# An antibody Fv against an Asgard ubiquitin-like domain

A tyrosine stands out from a β-strand of the target, a ubiquitin-like domain-containing protein from the Asgard group, with aliphatic side chains and an arginine-bearing loop nearby.

Target: MIIRVVSAIGGGVIDVEVKPNATVSELKREISRQKRIPASAVIVVYRGRQLDDNETFEEVGLTDYEKVYLIARTEGG

Starting Fv: VH: QVQLVQSGAEVKKPGASVKVSCKASGYTFTDYVMHWVRQAPGQGLEWMGYIDPKSGKPKYNEKFKGKATMTSDTSASTAYMELSSLRSDDTAVYYCARFDHDSLAFDYWGQGTTVTVSS VL: DIVMTQSPSTLSASVGDRVTITCKASQSVFPLVAWYQQKPGKAPKLLISDASTLESGVPSRFSGSGSGTEFTLTISSLQPDDFATYFCQQTLIQPFTFGQGTKLEIK

Predicted structure:
Amino acid sequence: MIIRVVSAIGGGVIDVEVKPNATVSELKREISRQKRIPASAVIVVYRGRQLDDNETFEEVGLTDYEKVYLIARTEGG
Amino acid sequence: QVQLVQSGAEVKKPGASVKVSCKASGYTFTDYVMHWVRQAPGQGLEWMGYIDPKSGKPKYNEKFKGKATMTSDTSASTAYMELSSLRSDDTAVYYCARFDHDSLAFDYWGQGTTVTVSS
Amino acid sequence: DIVMTQSPSTLSASVGDRVTITCKASQSVFPLVAWYQQKPGKAPKLLISDASTLESGVPSRFSGSGSGTEFTLTISSLQPDDFATYFCQQTLIQPFTFGQGTKLEIK
Repeated sequence: MIIRVVSAIGGGVIDVEVKPNATVSELKREISRQKRIPASAVIVVYRGRQLDDNETFEEVGLTDYEKVYLIARTEGG
Repeated sequence: QVQLVQSGAEVKKPGASVKVSCKASGYTFTDYVMHWVRQAPGQGLEWMGYIDPKSGKPKYNEKFKGKATMTSDTSASTAYMELSSLRSDDTAVYYCARFDHDSLAFDYWGQGTTVTVSS
Repeated sequence: DIVMTQSPSTLSASVGDRVTITCKASQSVFPLVAWYQQKPGKAPKLLISDASTLESGVPSRFSGSGSGTEFTLTISSLQPDDFATYFCQQTLIQPFTFGQGTKLEIK
């Protein structure tokens, strides 16, 4: 499946191919590789919810070409 | 015609609990997540959390963890929010609001339930 | 948490005026901003989603614009029904947060 990543960090939109059983952590590693930012510095947001690293895209209910948002991890609440 | 109808106003003493209901009609209840928003007198709006009626799982704004409990009854198309250990600063109007996943906004709101906590 | 700051807090205007309300986010929220109208004793009513998309049934004199950190709600020609309090909201990430409100009063 293709995930459309809209980034506040560095700007732009990138499409990333993942398997439905891939984890959010795996997406973060691919984004880190492409954008040269630490995976620990970012969070992935879908429909207003921050996704946990261990969630799979199948569990989240993401469908092909849906958008996720990439934003900077903030310190503490 | 989507409609959210909330239970009536409540007057409580400090330390008591209150349970607010929000009955939905005009759509498939389990297709949308039901959120709760509060408005203290003369103040703005504050997001409290939600109940997902499909999974039965809530999520809370950290500020309201331990204060609010959000549940639903799918057979009655009704969401509930219980507030425990009430204090005077819990005095507010409490709204239920439906979150639309396409527009990413609250497209329908209940009429609000005034909860007054006074000694 | 993302802070939404509205200006002005109170705006006095006359019927027929063009008014603009501004909302500033503490970090980029993309175009993920909603605007609500609230009259005394009533629930908020959704006017605009996604910064600029007008909700069905909302008069065309309402418009929104913006992306990133700065957003505006504009009423092109005020009508008596438009005197109310207006709230912006970021819908990017929970906890969802609202601006403090702008009270639009008759001059």

Every structure and binding outcome here is a prediction, untested by experiment. Numbering is sequential along each chain. Binder residues are labelled heavy or light, and all others are the target's.

Initially, light Phe30 lies across Val6, Ser7, Ala8, Tyr69 and Ile71. Light Leu32 meets Tyr69, light Leu92 covers Tyr69 and Ile71, and light Ile93 touches Val45 and Ile71. Light Gln94 and light Phe96 sit against Gly48, while heavy His101 and heavy Leu104 engage Arg47. This design is our first reference, the best so far, on which each round builds until something outperforms it.

## Round 1

Glutamate in place of light Leu32 likely disfavors complex formation severely. The leucine rests against Tyr69, and the variant cannot be placed reliably on the target. A charge may be a poor exchange for that nonpolar contact in this background. The reference stands.

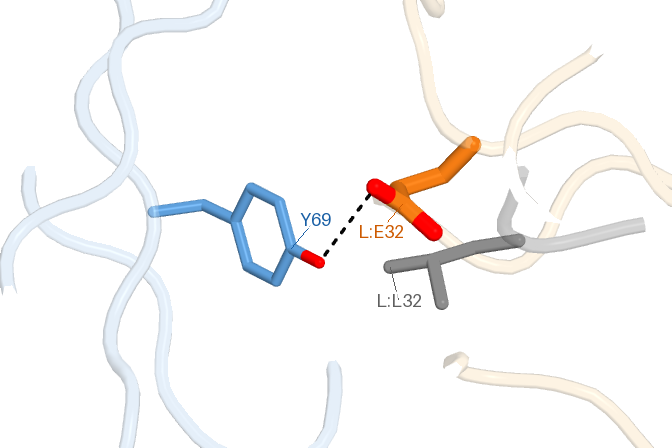
Glutamate (orange) in place of light Leu32 (gray), with target Tyr69 (blue). In every panel, a dashed line is a polar contact in that particular model; the description keeps to bonds found in a majority of the models.

## Round 2

With alanine in place of heavy Phe99, serine in place of heavy His101, and valines in place of heavy Leu104 and light Phe96, the binder is predicted to bind less avidly. The pose shifts: the substituted heavy residues leave Arg47 for Gly48, where the serine forms a backbone hydrogen bond, and light Val96 loses touch with the target. Giving up Arg47 is a plausible cost. Nothing is kept.

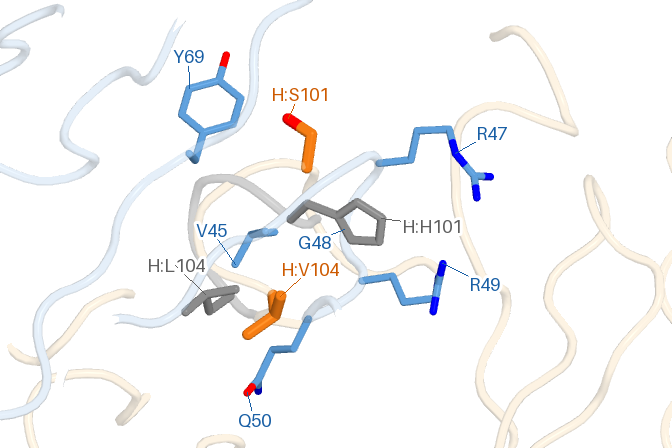
Serine in place of heavy His101 and valine in place of heavy Leu104 near target Arg47 and Gly48, with the old binder overlaid on the new pose.

## Round 3

Given aspartate in place of heavy Tyr50, the binder is predicted to bind much as before. The tyrosine only grazes Arg49, whereas the aspartate forms a salt bridge with it, and heavy Lys59 settles against it too. Meanwhile heavy Leu104 lets go of Arg47, perhaps cancelling the gain. The tyrosine stays.

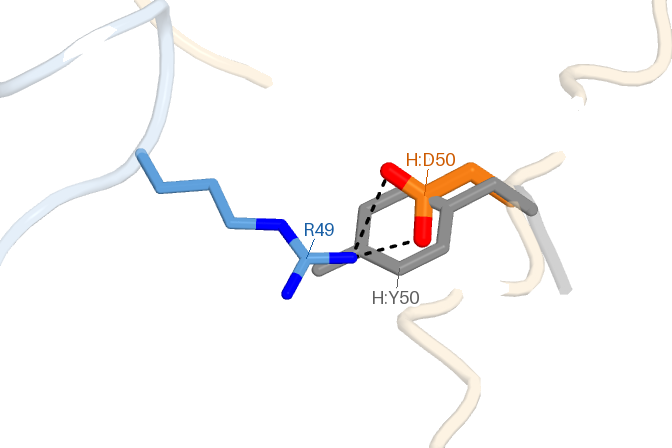
Aspartate in place of heavy Tyr50, with target Arg49.

## Round 4

With asparagine in place of light Leu32 and methionine in place of light Ile93, modelled binding is far worse. The original pair covers Tyr69, Val45 and Ile71, and no convincing pose emerges without them. A polar amide and a flexible chain may fit this nonpolar surface poorly. Both are dropped.

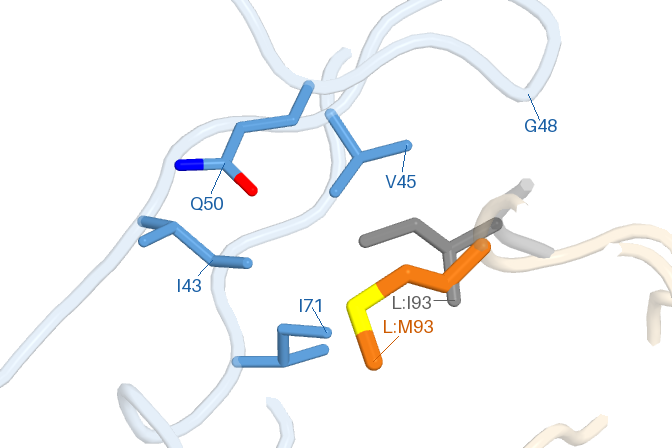
Methionine in place of light Ile93, overlaid on the earlier pose near target Val45 and Ile71.

## Round 5

Put simply, glutamates in place of heavy Val33 and heavy His101 are expected to make this binder stick more tightly. The histidine's hydrogen bond to Arg47 becomes a salt bridge, with packing preserved, and heavy Asp102 now pairs with the same arginine. Heavy position 33 has no lasting contact either way. Charge complementarity is the natural explanation, though neither substitution is tested alone. This becomes the reference.

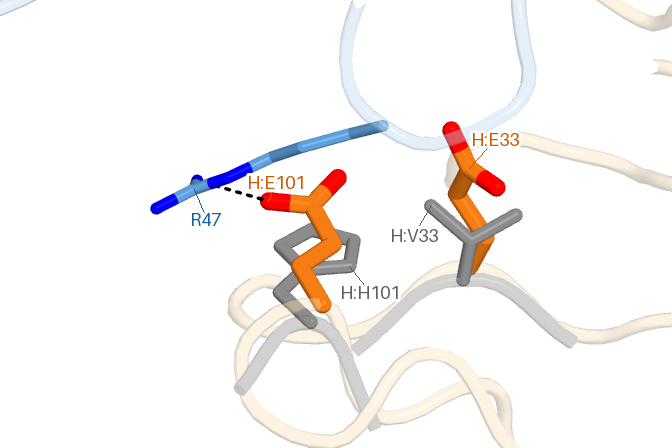
Glutamates in place of heavy His101 and heavy Val33, with target Arg47.

## Round 6

Phenylalanine in place of light Ile93 is predicted to disfavor complex formation strongly. The ring keeps Val45 and reaches Ile43, but light Phe30 loses Ile71, and heavy Asp102 and heavy Leu104 lose Arg47. Heavy Glu33 picks up that arginine and heavy Asp102 makes a backbone hydrogen bond with Lys67, while heavy Glu101 approaches the like-charged Glu66. The extra bulk seems to disturb the whole interface, and isoleucine stays.

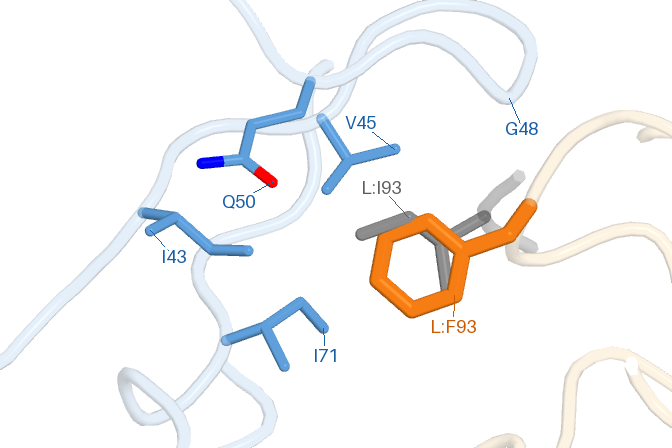
Phenylalanine in place of light Ile93, with target Ile43, Val45 and Ile71.

## Round 7

With leucine in place of heavy Tyr50, phenylalanine in place of heavy Glu101, threonine in place of heavy Leu104 and aspartate in place of light Leu92, the binder is expected to bind far less avidly. Its position on the target becomes uncertain. The set removes a salt bridge to Arg47 and puts a charge where leucine covered Tyr69 and Ile71, either of which could hurt. The reference holds.

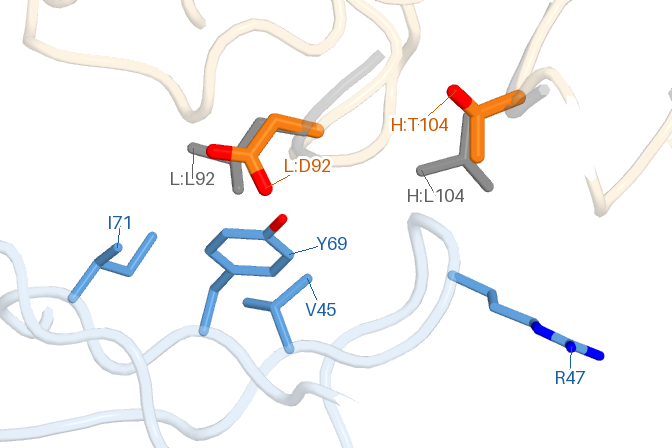
Aspartate in place of light Leu92 and threonine in place of heavy Leu104, overlaid on the earlier pose near target Arg47, Tyr69 and Ile71.

## Round 8

Carrying valine in place of heavy Leu104, the binder is computed to bind less readily. Leucine leans on Arg47, while valine, a carbon shorter, apparently fails to reach it in this setting. The reference keeps leucine.

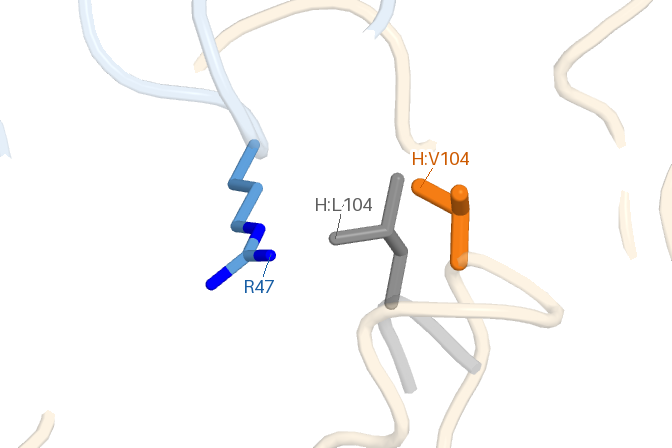
Valine in place of heavy Leu104, with target Arg47.

## Round 9

With tryptophan in place of heavy Phe99, leucines in place of heavy Asp102 and light Phe30, and serine in place of light Phe96, predicted binding is much worse. Arg47 loses its contacts with heavy positions 99, 102 and 104. Light Leu30 misses Ser7 and Ile71, and the serine leaves Gly48. Light Ile93 regains Ile71, but that seems little compensation for so widespread a loss. None is retained.

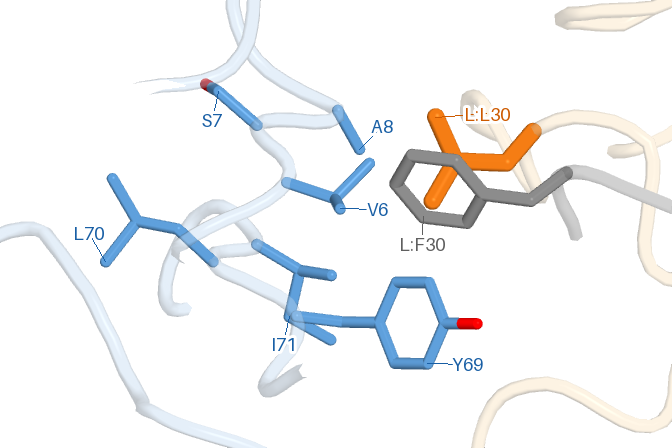
Leucine in place of light Phe30, with target Val6, Ser7, Ala8, Tyr69 and Ile71.

## Round 10

Aspartate in place of light Leu32 is expected to make this binder stick far less tightly. No dependable pose remains to inspect. As in round 1, an acid replaces a nonpolar neighbor of Tyr69, presumably without recovering the cost of shedding its water. The reference is unchanged.

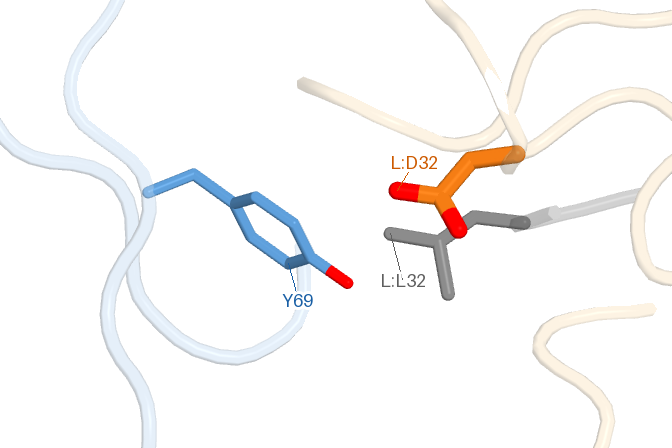
Aspartate in place of light Leu32, with target Tyr69.

## Round 11

Threonine in place of heavy Lys57, serine in place of heavy Ala105, isoleucine in place of light Val29 and glutamate in place of light Leu32 together likely disfavor complex formation heavily. The glutamate looks comfortable, keeping the packing against Tyr69, hydrogen bonding to it and forming a salt bridge with Lys67. The other positions stay off the target. Light Phe30 loses Ile71, but the contacts hardly explain so large a drop. The set is discarded.

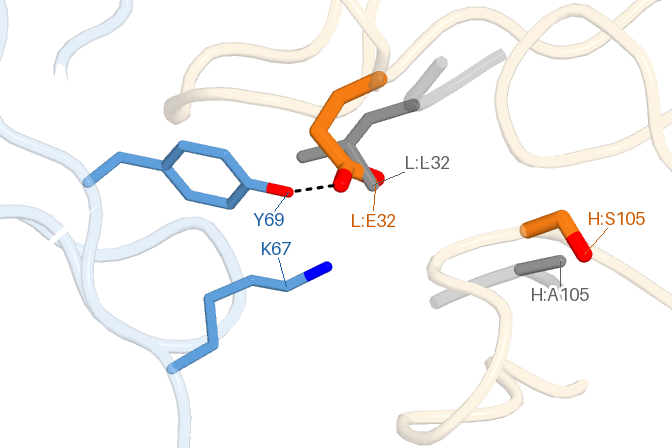
Glutamate in place of light Leu32 and serine in place of heavy Ala105, with target Lys67 and Tyr69.

## Round 12

With aspartate in place of light Pro31, the binder is predicted to bind more avidly. Neither residue touches the target consistently, and heavy Asp102 even loses its salt bridge to Arg47, so the contacts offer no explanation. A freer CDR-L1 backbone or longer-range attraction to the basic site is conceivable. This is the new reference.

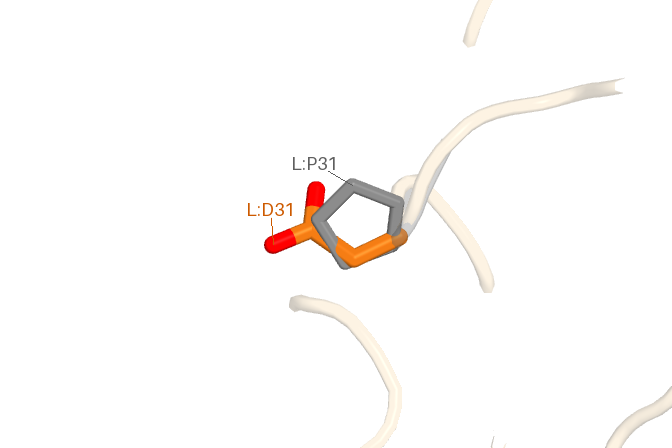
Aspartate in place of light Pro31, with no target residue near enough to draw.

## Round 13

Given isoleucine in place of light Leu32, threonine in place of light Leu92, leucine in place of light Ile93 and tyrosine in place of light Gln94, the binder is predicted to bind far less readily. The originals contact Tyr69, Ile71, Val45 and Gly48, and the variant finds no settled placement. Reshaping so much at once probably spoils the fit. All are dropped.

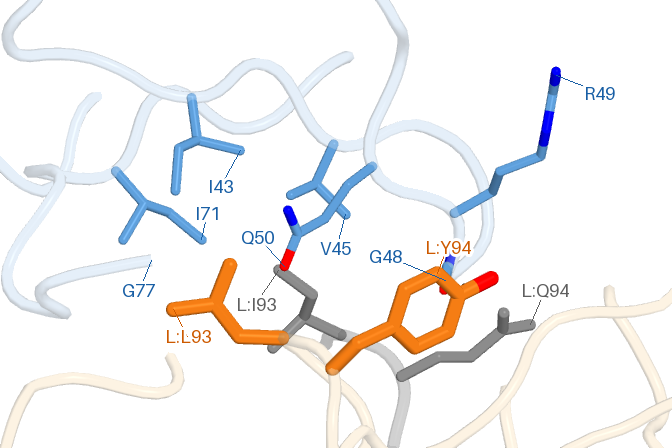
Leucine in place of light Ile93 and tyrosine in place of light Gln94, with target Val45, Gly48 and Gln50.

## Round 14

With valine in place of heavy Leu104 and leucine in place of light Ile93, computed binding is worse. The valine again loses Arg47, while the new leucine keeps Val45 and adds Gln50. Since valine alone hurt in round 8, the leucine need not be at fault. Neither carries forward from this round.

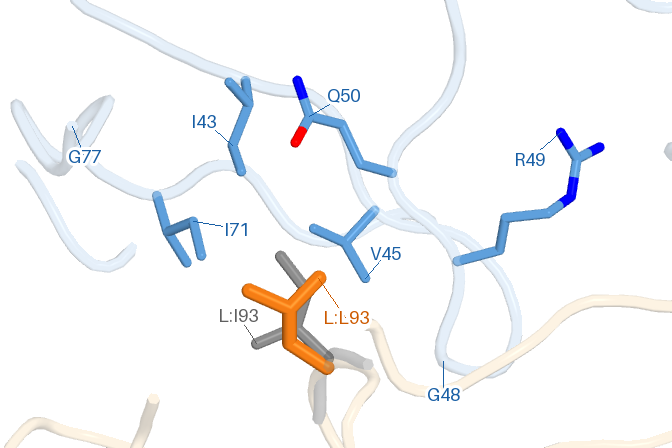
Leucine in place of light Ile93, with target Val45 and Gln50.

## Round 15

Aspartates in place of heavy Lys59 and light Gln94, valine in place of light Phe30 and tyrosine in place of light Leu92 are expected to make this binder stick much less tightly. No trustworthy pose results. Shrinking the ring that spans the strands while enlarging its neighbor on Tyr69 and Ile71 may ruin the packing, though the acids near Gly48 and Arg49 could contribute. The reference stands.

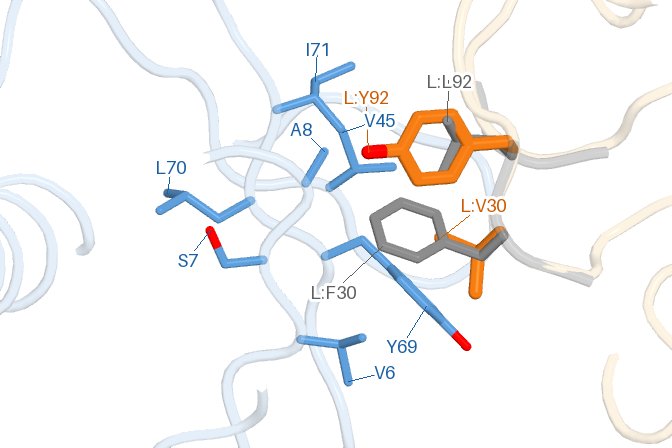
Valine in place of light Phe30 and tyrosine in place of light Leu92, overlaid on the earlier pose near target Val6, Tyr69 and Ile71.

## Round 16

Asparagine in place of heavy Asp52, valine in place of heavy Leu104, serine in place of heavy Ala105 and glutamate in place of light Leu32 together likely favor complex formation. Where leucine simply rested on Tyr69, the glutamate adds a hydrogen bond to it and a salt bridge to Lys67. This time the valine reaches Arg47, and heavy Asp102 recovers its salt bridge there. Heavy positions 52 and 105 remain out of contact.

The glutamate made the same contacts in round 11, so they cannot be the whole story. Context appears decisive, perhaps through neighboring light Asp31 or the charge removed at heavy position 52, but no variant separates these possibilities. All four enter the reference.

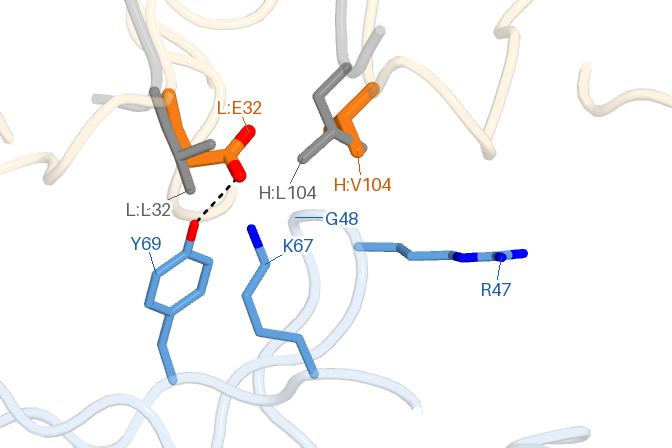
Glutamate in place of light Leu32 and valine in place of heavy Leu104, with target Arg47, Lys67 and Tyr69.

## Round 17

With histidine in place of light Glu55, the binder is expected to bind about as before. Neither side chain engages the target from this CDR-L2 position, which probably explains the indifference. Glutamate stays.

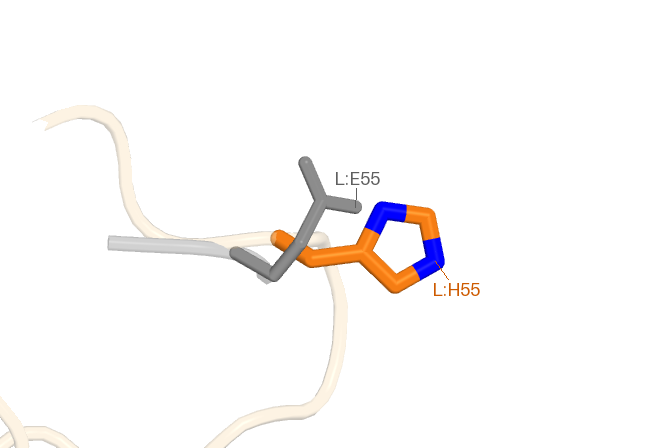
Histidine in place of light Glu55, with no target residue close enough to show.

## Round 18

Bearing histidine in place of light Leu92 and arginine in place of light Ile93, the binder is predicted to bind far less readily. Nonpolar partners of Tyr69 and Val45 turn polar, and the complex has no well-defined pose. An added positive charge may also be unwelcome near the target's arginines. Neither is kept.

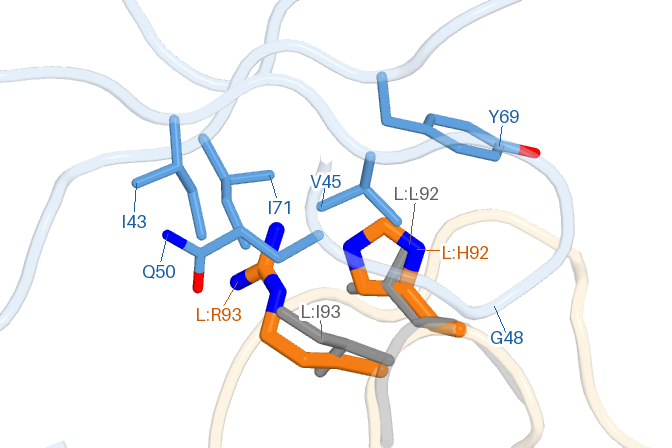
Histidine in place of light Leu92 and arginine in place of light Ile93, overlaid on the earlier pose near target Val45 and Tyr69.

## The resulting design

The best design is that of round 16, with a confidently modelled interface and predicted binding far better than at the start. Its heavy chain gains Glu33, Asn52, Glu101, Val104 and Ser105, and its light chain Asp31 and Glu32.

Final Fv: VH: QVQLVQSGAEVKKPGASVKVSCKASGYTFTDYEMHWVRQAPGQGLEWMGYINPKSGKPKYNEKFKGKATMTSDTSASTAYMELSSLRSDDTAVYYCARFDEDSVSFDYWGQGTTVTVSS VL: DIVMTQSPSTLSASVGDRVTITCKASQSVFDEVAWYQQKPGKAPKLLISDASTLESGVPSRFSGSGSGTEFTLTISSLQPDDFATYFCQQTLIQPFTFGQGTKLEIK

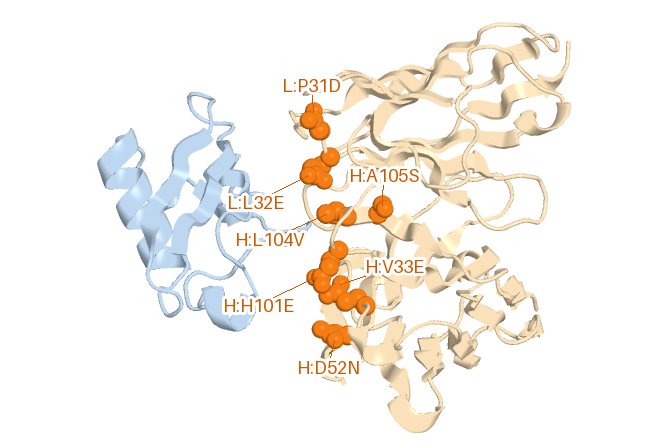
The final complex, with the target pale blue, the binder pale orange and side chains that differ from the start as orange spheres.

## What this target wants

Over the target's strands, the predictions favor closely fitted nonpolar side chains: light Phe30 across Val6, Ser7, Ala8, Tyr69 and Ile71, light Leu92 on Tyr69, and light Ile93 on Val45. At Gly48, the favored designs retain light Phe96 and the backbone hydrogen bond from light Gln94. Every variant altering these positions fares worse, although only light Ile93 is changed alone. Avoid aromatic bulk there, and be wary of shrinking light Phe30 or making light positions 92 and 93 polar.

Around that patch, the predictions favor acids facing basic residues: heavy Glu101 and heavy Asp102 at Arg47, supported by an aliphatic side chain at heavy position 104 that reaches the arginine. A salt bridge alone guarantees nothing, as the one to Arg49 brings no net gain. Light Glu32, engaging Lys67 and Tyr69, is favored only in the final combination, as is heavy Val104. Each lowers predicted binding when introduced alone, so neither should be borrowed without its surroundings.